# A nanobody against the putative pre-16S rRNA nuclease from Bacillota

The nanobody covered a largely hydrophobic surface of this putative pre-16S rRNA nuclease, running from an aromatic loop across a short strand to a helical patch. All structures and binding effects described here were computed, and would need testing at the bench.

Target sequence: MEKRIIAFDIGDKRVGVAVSDPFNTFALPASTFFRTKNAEEDAEKLAALAREKEAGLIVCGLPFNFDGSESAQTIKTKKFAQLLEARTELPVVFEDERFTTMEAERVLISGGVRRENRKQSIDSIAASYILEGYLNKRNKGANQ

Starting nanobody: EVQLVESGGGLVQAGGSLRLSCVASGITLEGNVLAWYRQPPGNERDWVATIFIVVTWYADSVKGRFTVSRDNAKNTLYLQMNSLEPEDTATYYCWDFNNDIWGQGTLVTVSS

Here is the predicted structure of the unmutated complex.
Amino acid sequence: MEKRIIAFDIGDKRVGVAVSDPFNTFALPASTFFRTKNAEEDAEKLAALAREKEAGLIVCGLPFNFDGSESAQTIKTKKFAQLLEARTELPVVFEDERFTTMEAERVLISGGVRRENRKQSIDSIAASYILEGYLNKRNKGANQ
Amino acid sequence: EVQLVESGGGLVQAGGSLRLSCVASGITLEGNVLAWYRQPPGNERDWVATIFIVVTWYADSVKGRFTVSRDNAKNTLYLQMNSLEPEDTATYYCWDFNNDIWGQGTLVTVSS
């Protein structure tokens, strides 16, 4: 069977986690990981999660500035992705995430989710949009 | 101990409606990512709809016709299926992603 795909929305305090369904066709919001002050410890725990989900590919969101230029957060994300690649020995690909958090928040607000409850789900939903973007590109290319 | 049990399937004419239920025991559905899949005869299992909190997602083939919902007090996931077409004929499964548990399935047959 084909291995799963896991996606990370990497932030300073939290990491949103999404994983593909068993058939690699749909992105599922999986969890929110709360970061420590030790990036190597964080990467070790996320690598363990990737192994638990039997992932064969990691997708990381890449937080560009709205104009498409790299930000300090872009650099932090790339560095953290290097730790993940080293600990999992899995390929890591990047997806643009400039608008996924805004979309996740908009949907939760429209559904009546109060502000205090949105923080625990917004990151996993945003991660699912990142993974959905990757899956959509992959599925369009499958006919090639 | 832990089970998902689908019900509500049956034979219906094209254009008709059915409501599927998936009742959980041994686990609590609230807060989980829950999905409906379907397997047409002789085909692979296809994703239909997902619900997480208030957020829903639908396969293109069912958008506007199917509605996924949950009743946390009854620990039940629903799929309301309207404007049914013969192509909707399949065994429908519920799935709890967080616990990786599938139901046994309920057969829906849509006749023309």
């Amino acid at each position: 069977m084909e291995k799963r795909i896991i996606a990370f929305d990497i932030g300073d305090k939290r990491v949103g986690v999404a994983v593909s369904d068993p058939f690699n066709t749909f992105a599922l919001p999986a969890s929110t990981f709360f970061r420590t002050k030790n990036a190597e410890e964080d990467a070790e725990k996320l690598a363990a999660l990737a192994r638990e989900k039997e992932a064969g590919l990691i997708v990381c969101g890449l937080p560009f500035n709205f104009d498409g230029s790299e930000s300090a957060q872009t650099i932090k994300t790339k560095k953290f992705a290097q730790l993940l690649e080293a600990r999992t020995e899995l390929p890591v690909v990047f997806e643009d995430e400039r608008f996924t958090t805004m979309e996740a928040e908009r949907v939760l607000i429209s559904g009546g989710v109060r502000r205090e409850n949105r923080k625990q789900s917004i990151d996993s939903i945003a991660a699912s949009y990142i993974l959905e973007g990757y899956l959509n590109k992959r599925n369009k290319g499958a006919n090639q | 101990e832990v089970q998902l049990v689908e019900s509500g399937g049956g034979l219906v004419q094209a254009g008709g409606s059915l409501r599927l239920s998936c009742v959980a025991s041994g686990i609590t559905l609230e807060g989980n990512v829950l999905a409906w899949y379907r397997q047409p005869p002789g085909n692979e299992r296809d994703w239909v709809a997902t619900i997480f909190i208030v957020v829903t997602w639908y396969a293109d083939s069912v958008k506007g016709r199917f509605t996924v919902s949950r009743d946390n007090a009854k620990n039940t996931l629903y799929l309301q299926m309207n404007s049914l077409e013969p192509e909707d004929t399949a065994t429908y499964y519920c799935w709890d992603f967080n616990n990786d548990i599938w139901g046994q399935g309920t057969l829906v047959t849509v006749s023309s």

Numbering is sequential along each chain and follows no antibody scheme. At the start, the binder's framework residues Tyr37, Arg45, Trp47 and Trp102 met the target loop carrying Asp21, Phe23 and Phe26. CDR1 and CDR3 lay against the target strand around Leu28 and Pro29, while CDR2 extended to the helices. Each candidate was built from the best design so far, called the baseline.

## The CDR2 tip and the contacts around the strand

The first candidate changed binder valine 54 to alanine and ranked higher. The valine had touched target Leu108, Gly111 and Val113, whereas alanine reached only Gly111. However, binder Val55 gained target Leu108, and binder Trp57 traded target Pro29 for Ile125 and a hydrogen bond to Tyr129. A smaller tip probably let CDR2 settle against the helices. Ala54 entered the baseline.

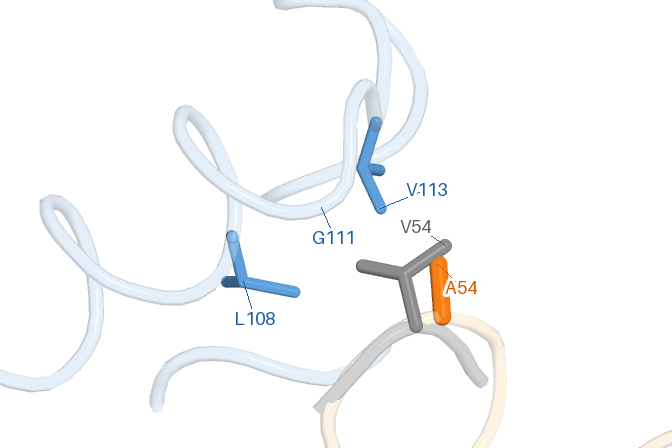
Valine 54 to alanine beside target Leu108, Gly111 and Val113, with the old side chain gray, the new one orange and target residues blue. Each close-up shows one of several predicted models, with close polar atoms joined by dashes; the text follows the consensus of the predictions, so the two can differ.

Changing valine 33 to aspartate, phenylalanine 52 to tyrosine and tryptophan 95 to leucine was predicted to be very damaging. Leu95 lost the tryptophan's hold on target Pro22 and Leu28, and Tyr52 no longer reached target Ser121. Asp33 stayed against target Pro29, plausibly a costly place for a charge. A new salt bridge from binder Asp100 to target Arg4 did not compensate.

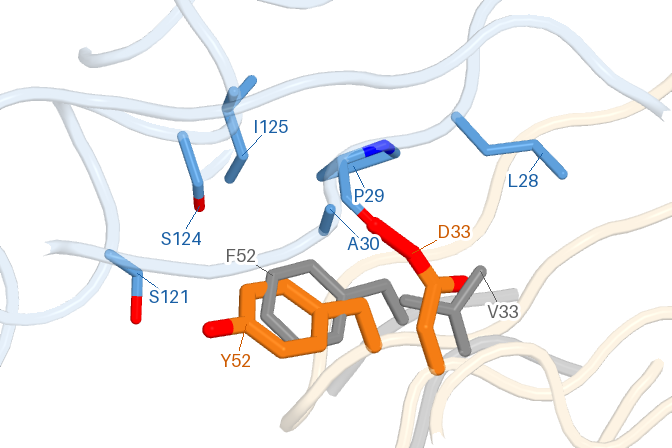
Phenylalanine 52 to tyrosine and valine 33 to aspartate, near target Pro29, Ser121 and Ile125.

With tryptophan 57 changed to methionine and tryptophan 95 to valine, the candidate ranked far lower. The first indole had engaged target Ile125 and Tyr129, the second Pro22 and Leu28. The variant could not be placed reliably, perhaps because two broad nonpolar surfaces had gone at once.

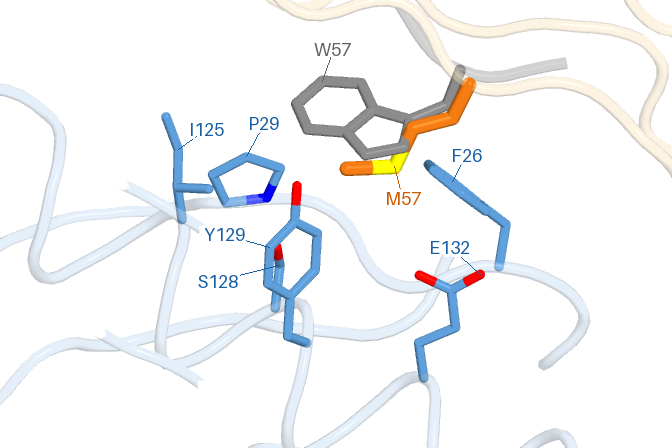
Tryptophan 57 to methionine, near target Phe26, Ile125 and Tyr129.

The combination of threonine 50 to tyrosine, phenylalanine 52 to tyrosine and phenylalanine 97 to isoleucine was far inferior by the score. Tyrosine may have been too bulky where Thr50 had met target Phe26, but there was no dependable model in which to check this or assess the other changes.

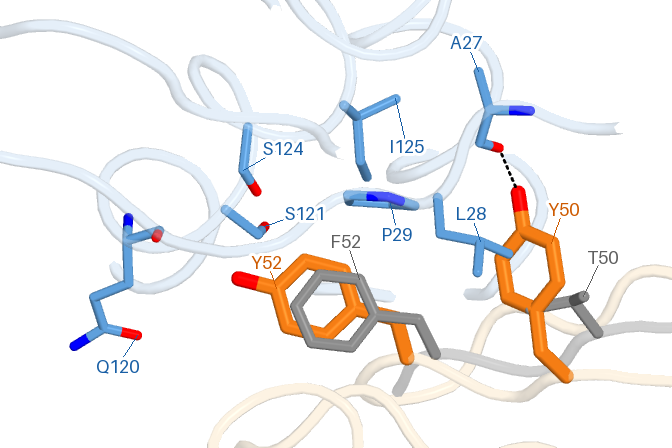
Phenylalanine 52 to tyrosine and threonine 50 to tyrosine, near target Leu28, Pro29 and Ile125.

When phenylalanine 52 went to tyrosine and valine 55 to proline, the modelled interface deteriorated. The contacts did not explain it: Tyr52 kept target Pro29, Ser121 and Ile125, and Pro55 kept target Val107 and Leu108. Proline may have strained the CDR2 backbone.

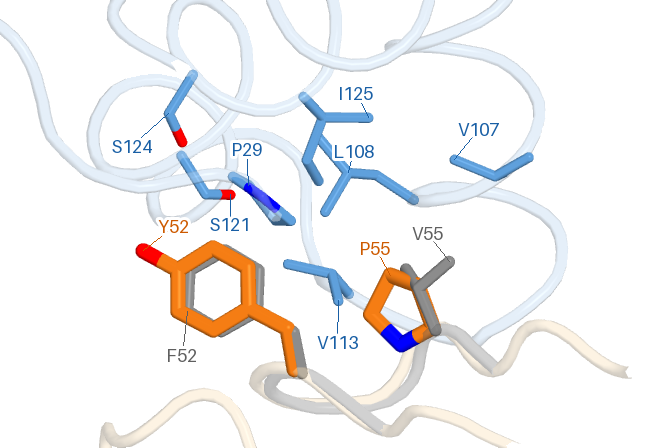
Phenylalanine 52 to tyrosine and valine 55 to proline, near target Pro29, Val107, Leu108 and Ile125.

Changing threonine 50 to valine, alanine 54 to asparagine and phenylalanine 97 to valine improved the modelled interface. Val50, with a methyl in place of the hydroxyl, kept target Phe26 and added Leu28, a reasonable match for two nonpolar partners. Asn54 hydrogen-bonded to the backbone of target Gly111. Val97 retained target Leu28 but gave up Val19 and Ala30, and binder Asp46 gained a hydrogen bond to target Thr25. All three changes entered the baseline, their individual contributions unresolved.

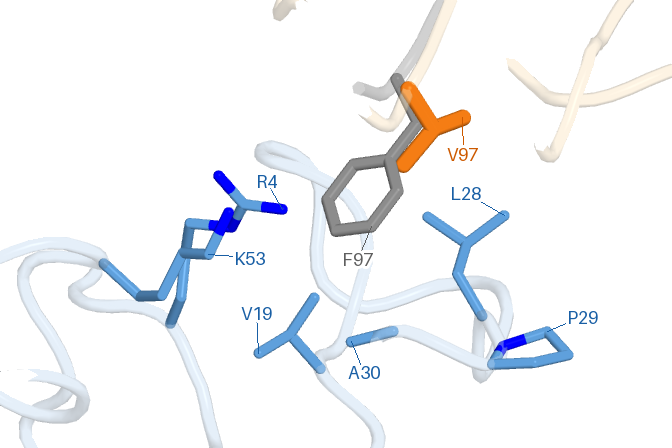
Phenylalanine 97 to valine, near target Val19, Leu28 and Ala30.

## Around target Phe26, Leu28 and Tyr129

A candidate changing isoleucine 53 to valine and both tryptophans 57 and 95 to tyrosine ranked far lower. No trustworthy complex emerged. Trp57 had spanned target Phe26, Pro29 and Ile125 while bonding to Tyr129, and Trp95 had covered target Asp21, Pro22 and Leu28. A smaller aromatic ring may have been inadequate at one or both sites.

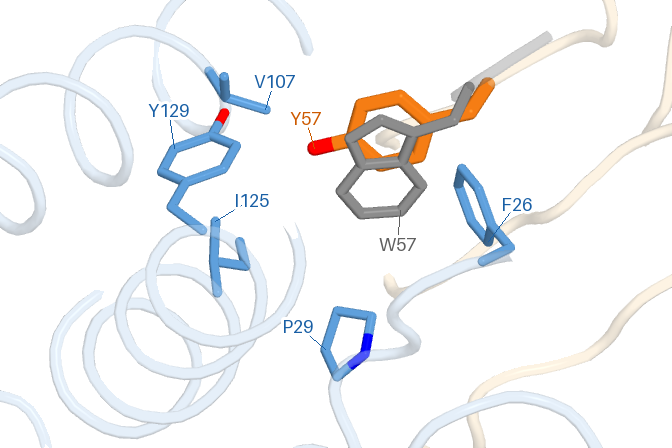
Tryptophan 57 to tyrosine, near target Phe26, Pro29, Ile125 and Tyr129.

Returning valine 50 to threonine and valine 97 to phenylalanine was inferior by the score. Phe97 recovered target Val19 and Ala30, but Thr50 lost target Leu28, and the bond from binder Asp46 to target Thr25 disappeared. Because Asn54 stayed, this showed that the valines were favored as a pair, despite phenylalanine's wider reach.

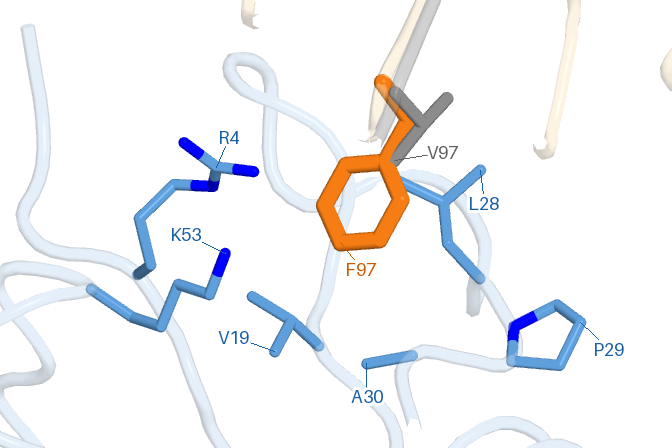
Valine 97 to phenylalanine, near target Val19, Leu28 and Ala30.

Valine 50 to proline, together with tryptophan 57 to methionine, was predicted to be severely damaging. The binder's position became uncertain. Both original residues had touched target Phe26; proline removes a backbone hydrogen-bond donor, and methionine lacks the indole NH suited to bonding with target Tyr129. Either loss could have mattered.

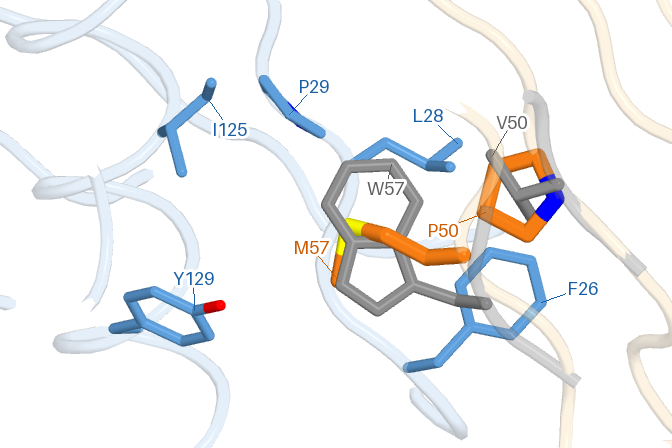
Tryptophan 57 to methionine and valine 50 to proline, near target Phe26, Leu28 and Tyr129.

After valine 33 went to proline and tryptophan 57 to lysine, the modelled interface deteriorated sharply. Pro33 still met target Pro29. Lys57 kept target Phe26 and formed a salt bridge with Glu132, but lost Pro29, Ile125 and Tyr129. The binder shifted, bringing its Trp95 to target Arg4 while its Phe52 left target Ser121 and its Val55 left target Leu108. The ion pair seemed a poor exchange for that packing.

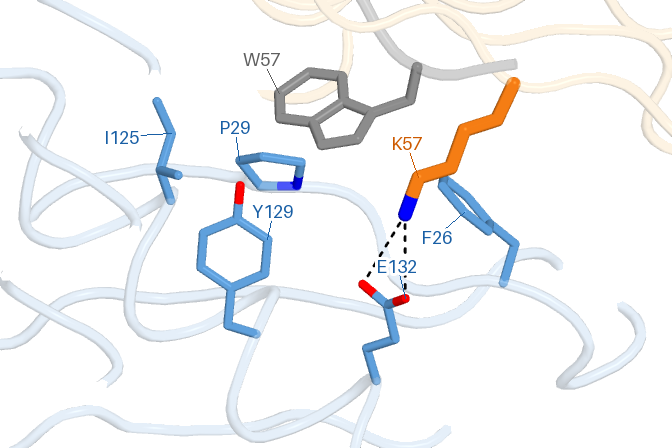
Tryptophan 57 to lysine, near target Phe26, Tyr129 and Glu132.

## CDR1 and CDR2 between the strand and the helices

Changing phenylalanine 52 to histidine, isoleucine 53 to methionine and valine 55 to threonine gave a candidate that ranked far lower. Its binding geometry was unresolved. More polar side chains may have been ill suited to target Pro29 and Ile125, which Phe52 had covered, and to target Val107 and Leu108 beside Val55.

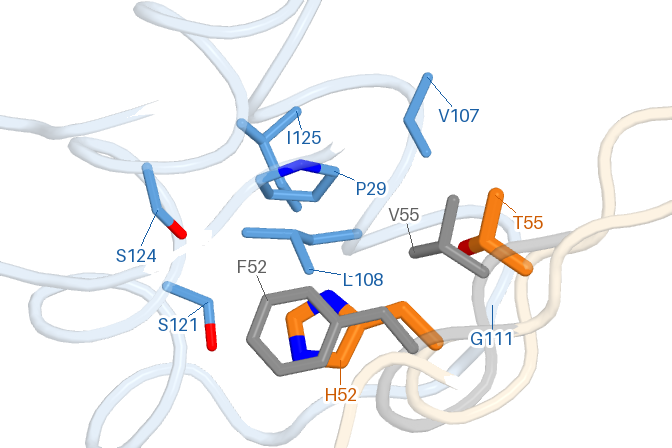
Phenylalanine 52 to histidine and valine 55 to threonine, near target Pro29, Val107, Leu108 and Ile125.

Valine 50 to methionine with asparagine 54 to serine was inferior by the score. Ser54 preserved the hydrogen bond to target Gly111 but not the packing against it. Met50 additionally reached target Pro29, yet binder Trp57 lost target Phe26 and binder Asp46 lost target Thr25. The longer side chain may have displaced its neighbors.

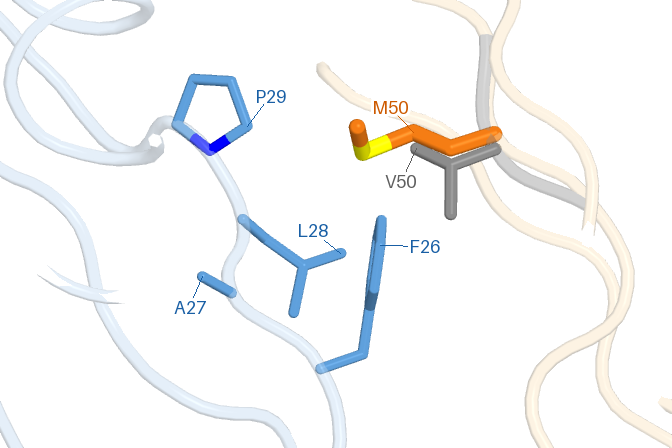
Valine 50 to methionine, near target Phe26, Leu28 and Pro29.

Taking valine 33 to phenylalanine, phenylalanine 52 to leucine and tryptophan 95 to tyrosine was predicted to be highly damaging. The original residues had together covered target Leu28 and Pro29. Redistributing their bulk may have spoiled that fit, although the model was too uncertain to show how.

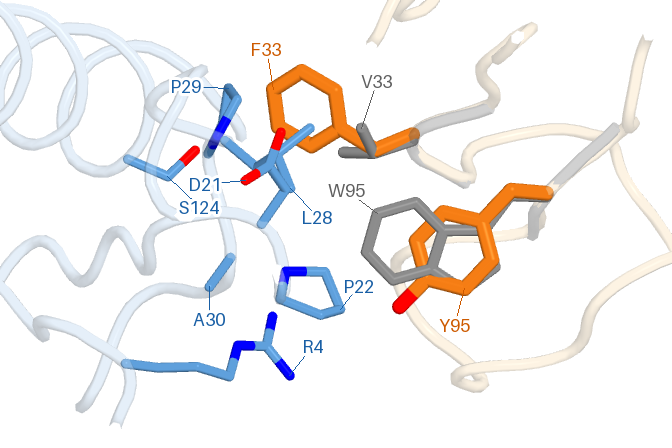
Tryptophan 95 to tyrosine and valine 33 to phenylalanine, overlaid on the baseline pose near target Pro22, Leu28 and Pro29.

The candidate changing isoleucine 53 to proline, asparagine 54 to phenylalanine and tryptophan 57 to arginine was far inferior by the score. It had no reliable orientation on the target. Replacing the residues that had bonded to target Gly111 and Tyr129, while also constraining the backbone, plausibly disrupted CDR2.

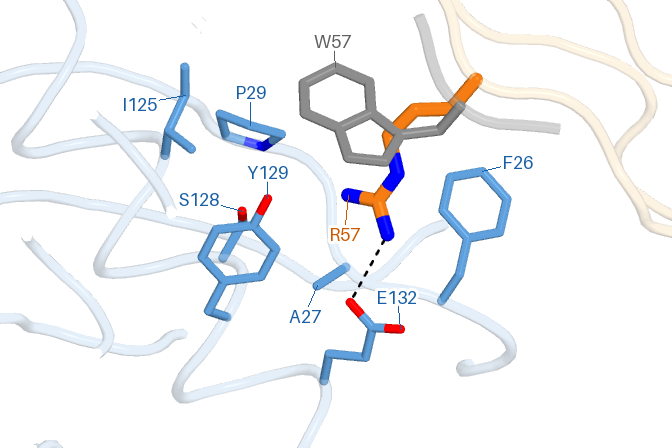
Tryptophan 57 to arginine, near target Phe26, Ile125, Tyr129 and Glu132.

Isoleucine 53 to leucine, made alone, was predicted to be tolerated, ranking about level with the baseline. Isoleucine had only grazed target Val113 and Ser121, and leucine brushed these and Leu108 just as lightly, as might be expected at a peripheral position. The baseline kept Ile53.

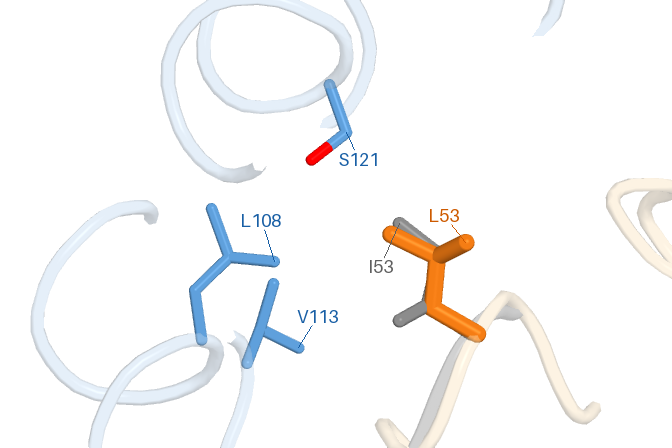
Isoleucine 53 to leucine, near target Leu108, Val113 and Ser121.

With valine 33 changed to leucine and phenylalanine 52 to tyrosine, the candidate was superior by the score. Leu33 kept target Pro29 and extended to Leu28, which binder Val50 ceased to touch. Tyr52 retained target Pro29, Ser121 and Ile125. Leucine's longer nonpolar reach was a plausible explanation, but neither change was isolated. The earlier candidates containing Tyr52 may therefore have suffered from their accompanying changes. Leu33 and Tyr52 both entered the baseline.

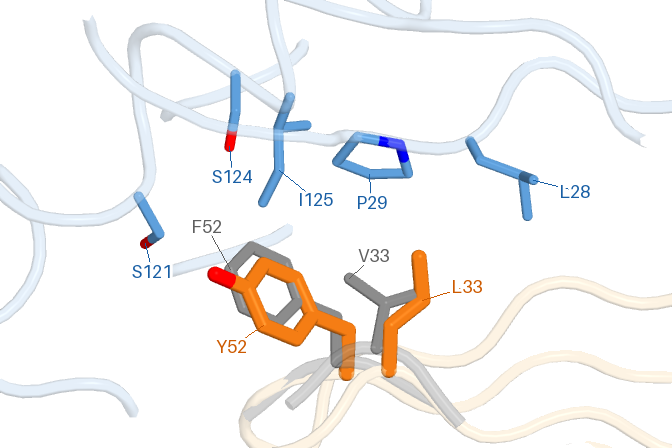
Phenylalanine 52 to tyrosine and valine 33 to leucine, near target Leu28, Pro29, Ser121 and Ile125.

Isoleucine 53 to methionine with tryptophan 57 to alanine ranked far lower. Ile53 had by then rested against target Val113, while Trp57 had bridged target Phe26 and Ile125 and bonded to Tyr129. No credible complex was obtained, possibly because alanine left the indole's space empty.

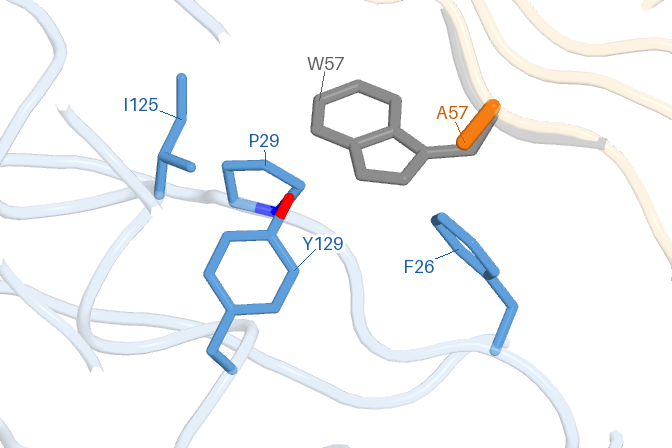
Tryptophan 57 to alanine, overlaid on the baseline pose near target Phe26, Ile125 and Tyr129.

## The whole interface

The best design differed from the start in carrying Leu33, Val50, Tyr52, Asn54 and Val97. It ranked far higher than the starting nanobody, and its interface was predicted with confidence.

Final nanobody: EVQLVESGGGLVQAGGSLRLSCVASGITLEGNLLAWYRQPPGNERDWVAVIYINVTWYADSVKGRFTVSRDNAKNTLYLQMNSLEPEDTATYYCWDVNNDIWGQGTLVTVSS

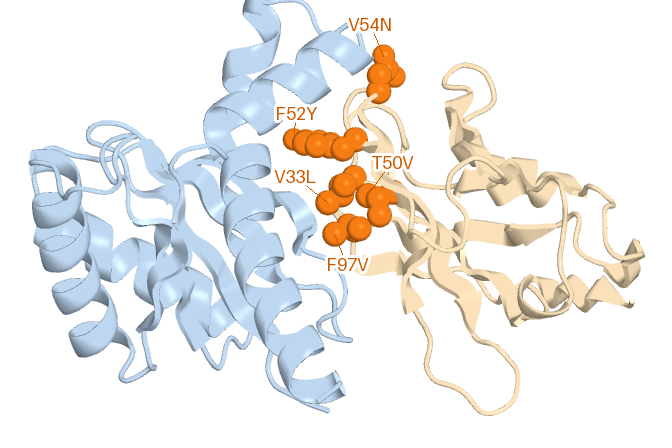
The final complex, with the target pale blue, the binder pale orange and side chains that differ from the start as orange spheres.

The predictions favored continuous nonpolar cover over target Phe26, Leu28 and Pro29, supplied by moderately sized aliphatic residues at binder positions 33, 50 and 97. Toward the helices they favored phenylalanine or tyrosine at binder position 52 and valine at 55. Position 54 did better with alanine than valine, and the best design used asparagine there to bond to the target backbone. Position 53 accepted either isoleucine or leucine.

Binder Trp57, linking the target's aromatic loop to Ile125 and Tyr129, and binder Trp95, over target Pro22 and Leu28, appeared to carry much of the interface. Every candidate that replaced either ranked far lower, although neither was changed alone. The framework contacts around target Asp21 and Phe23 were present at both start and finish, but were never varied. Overall, the predictions argued for keeping both tryptophans and avoiding combinations that put charge or proline into the hydrophobic face, or a bulky side chain at binder position 50.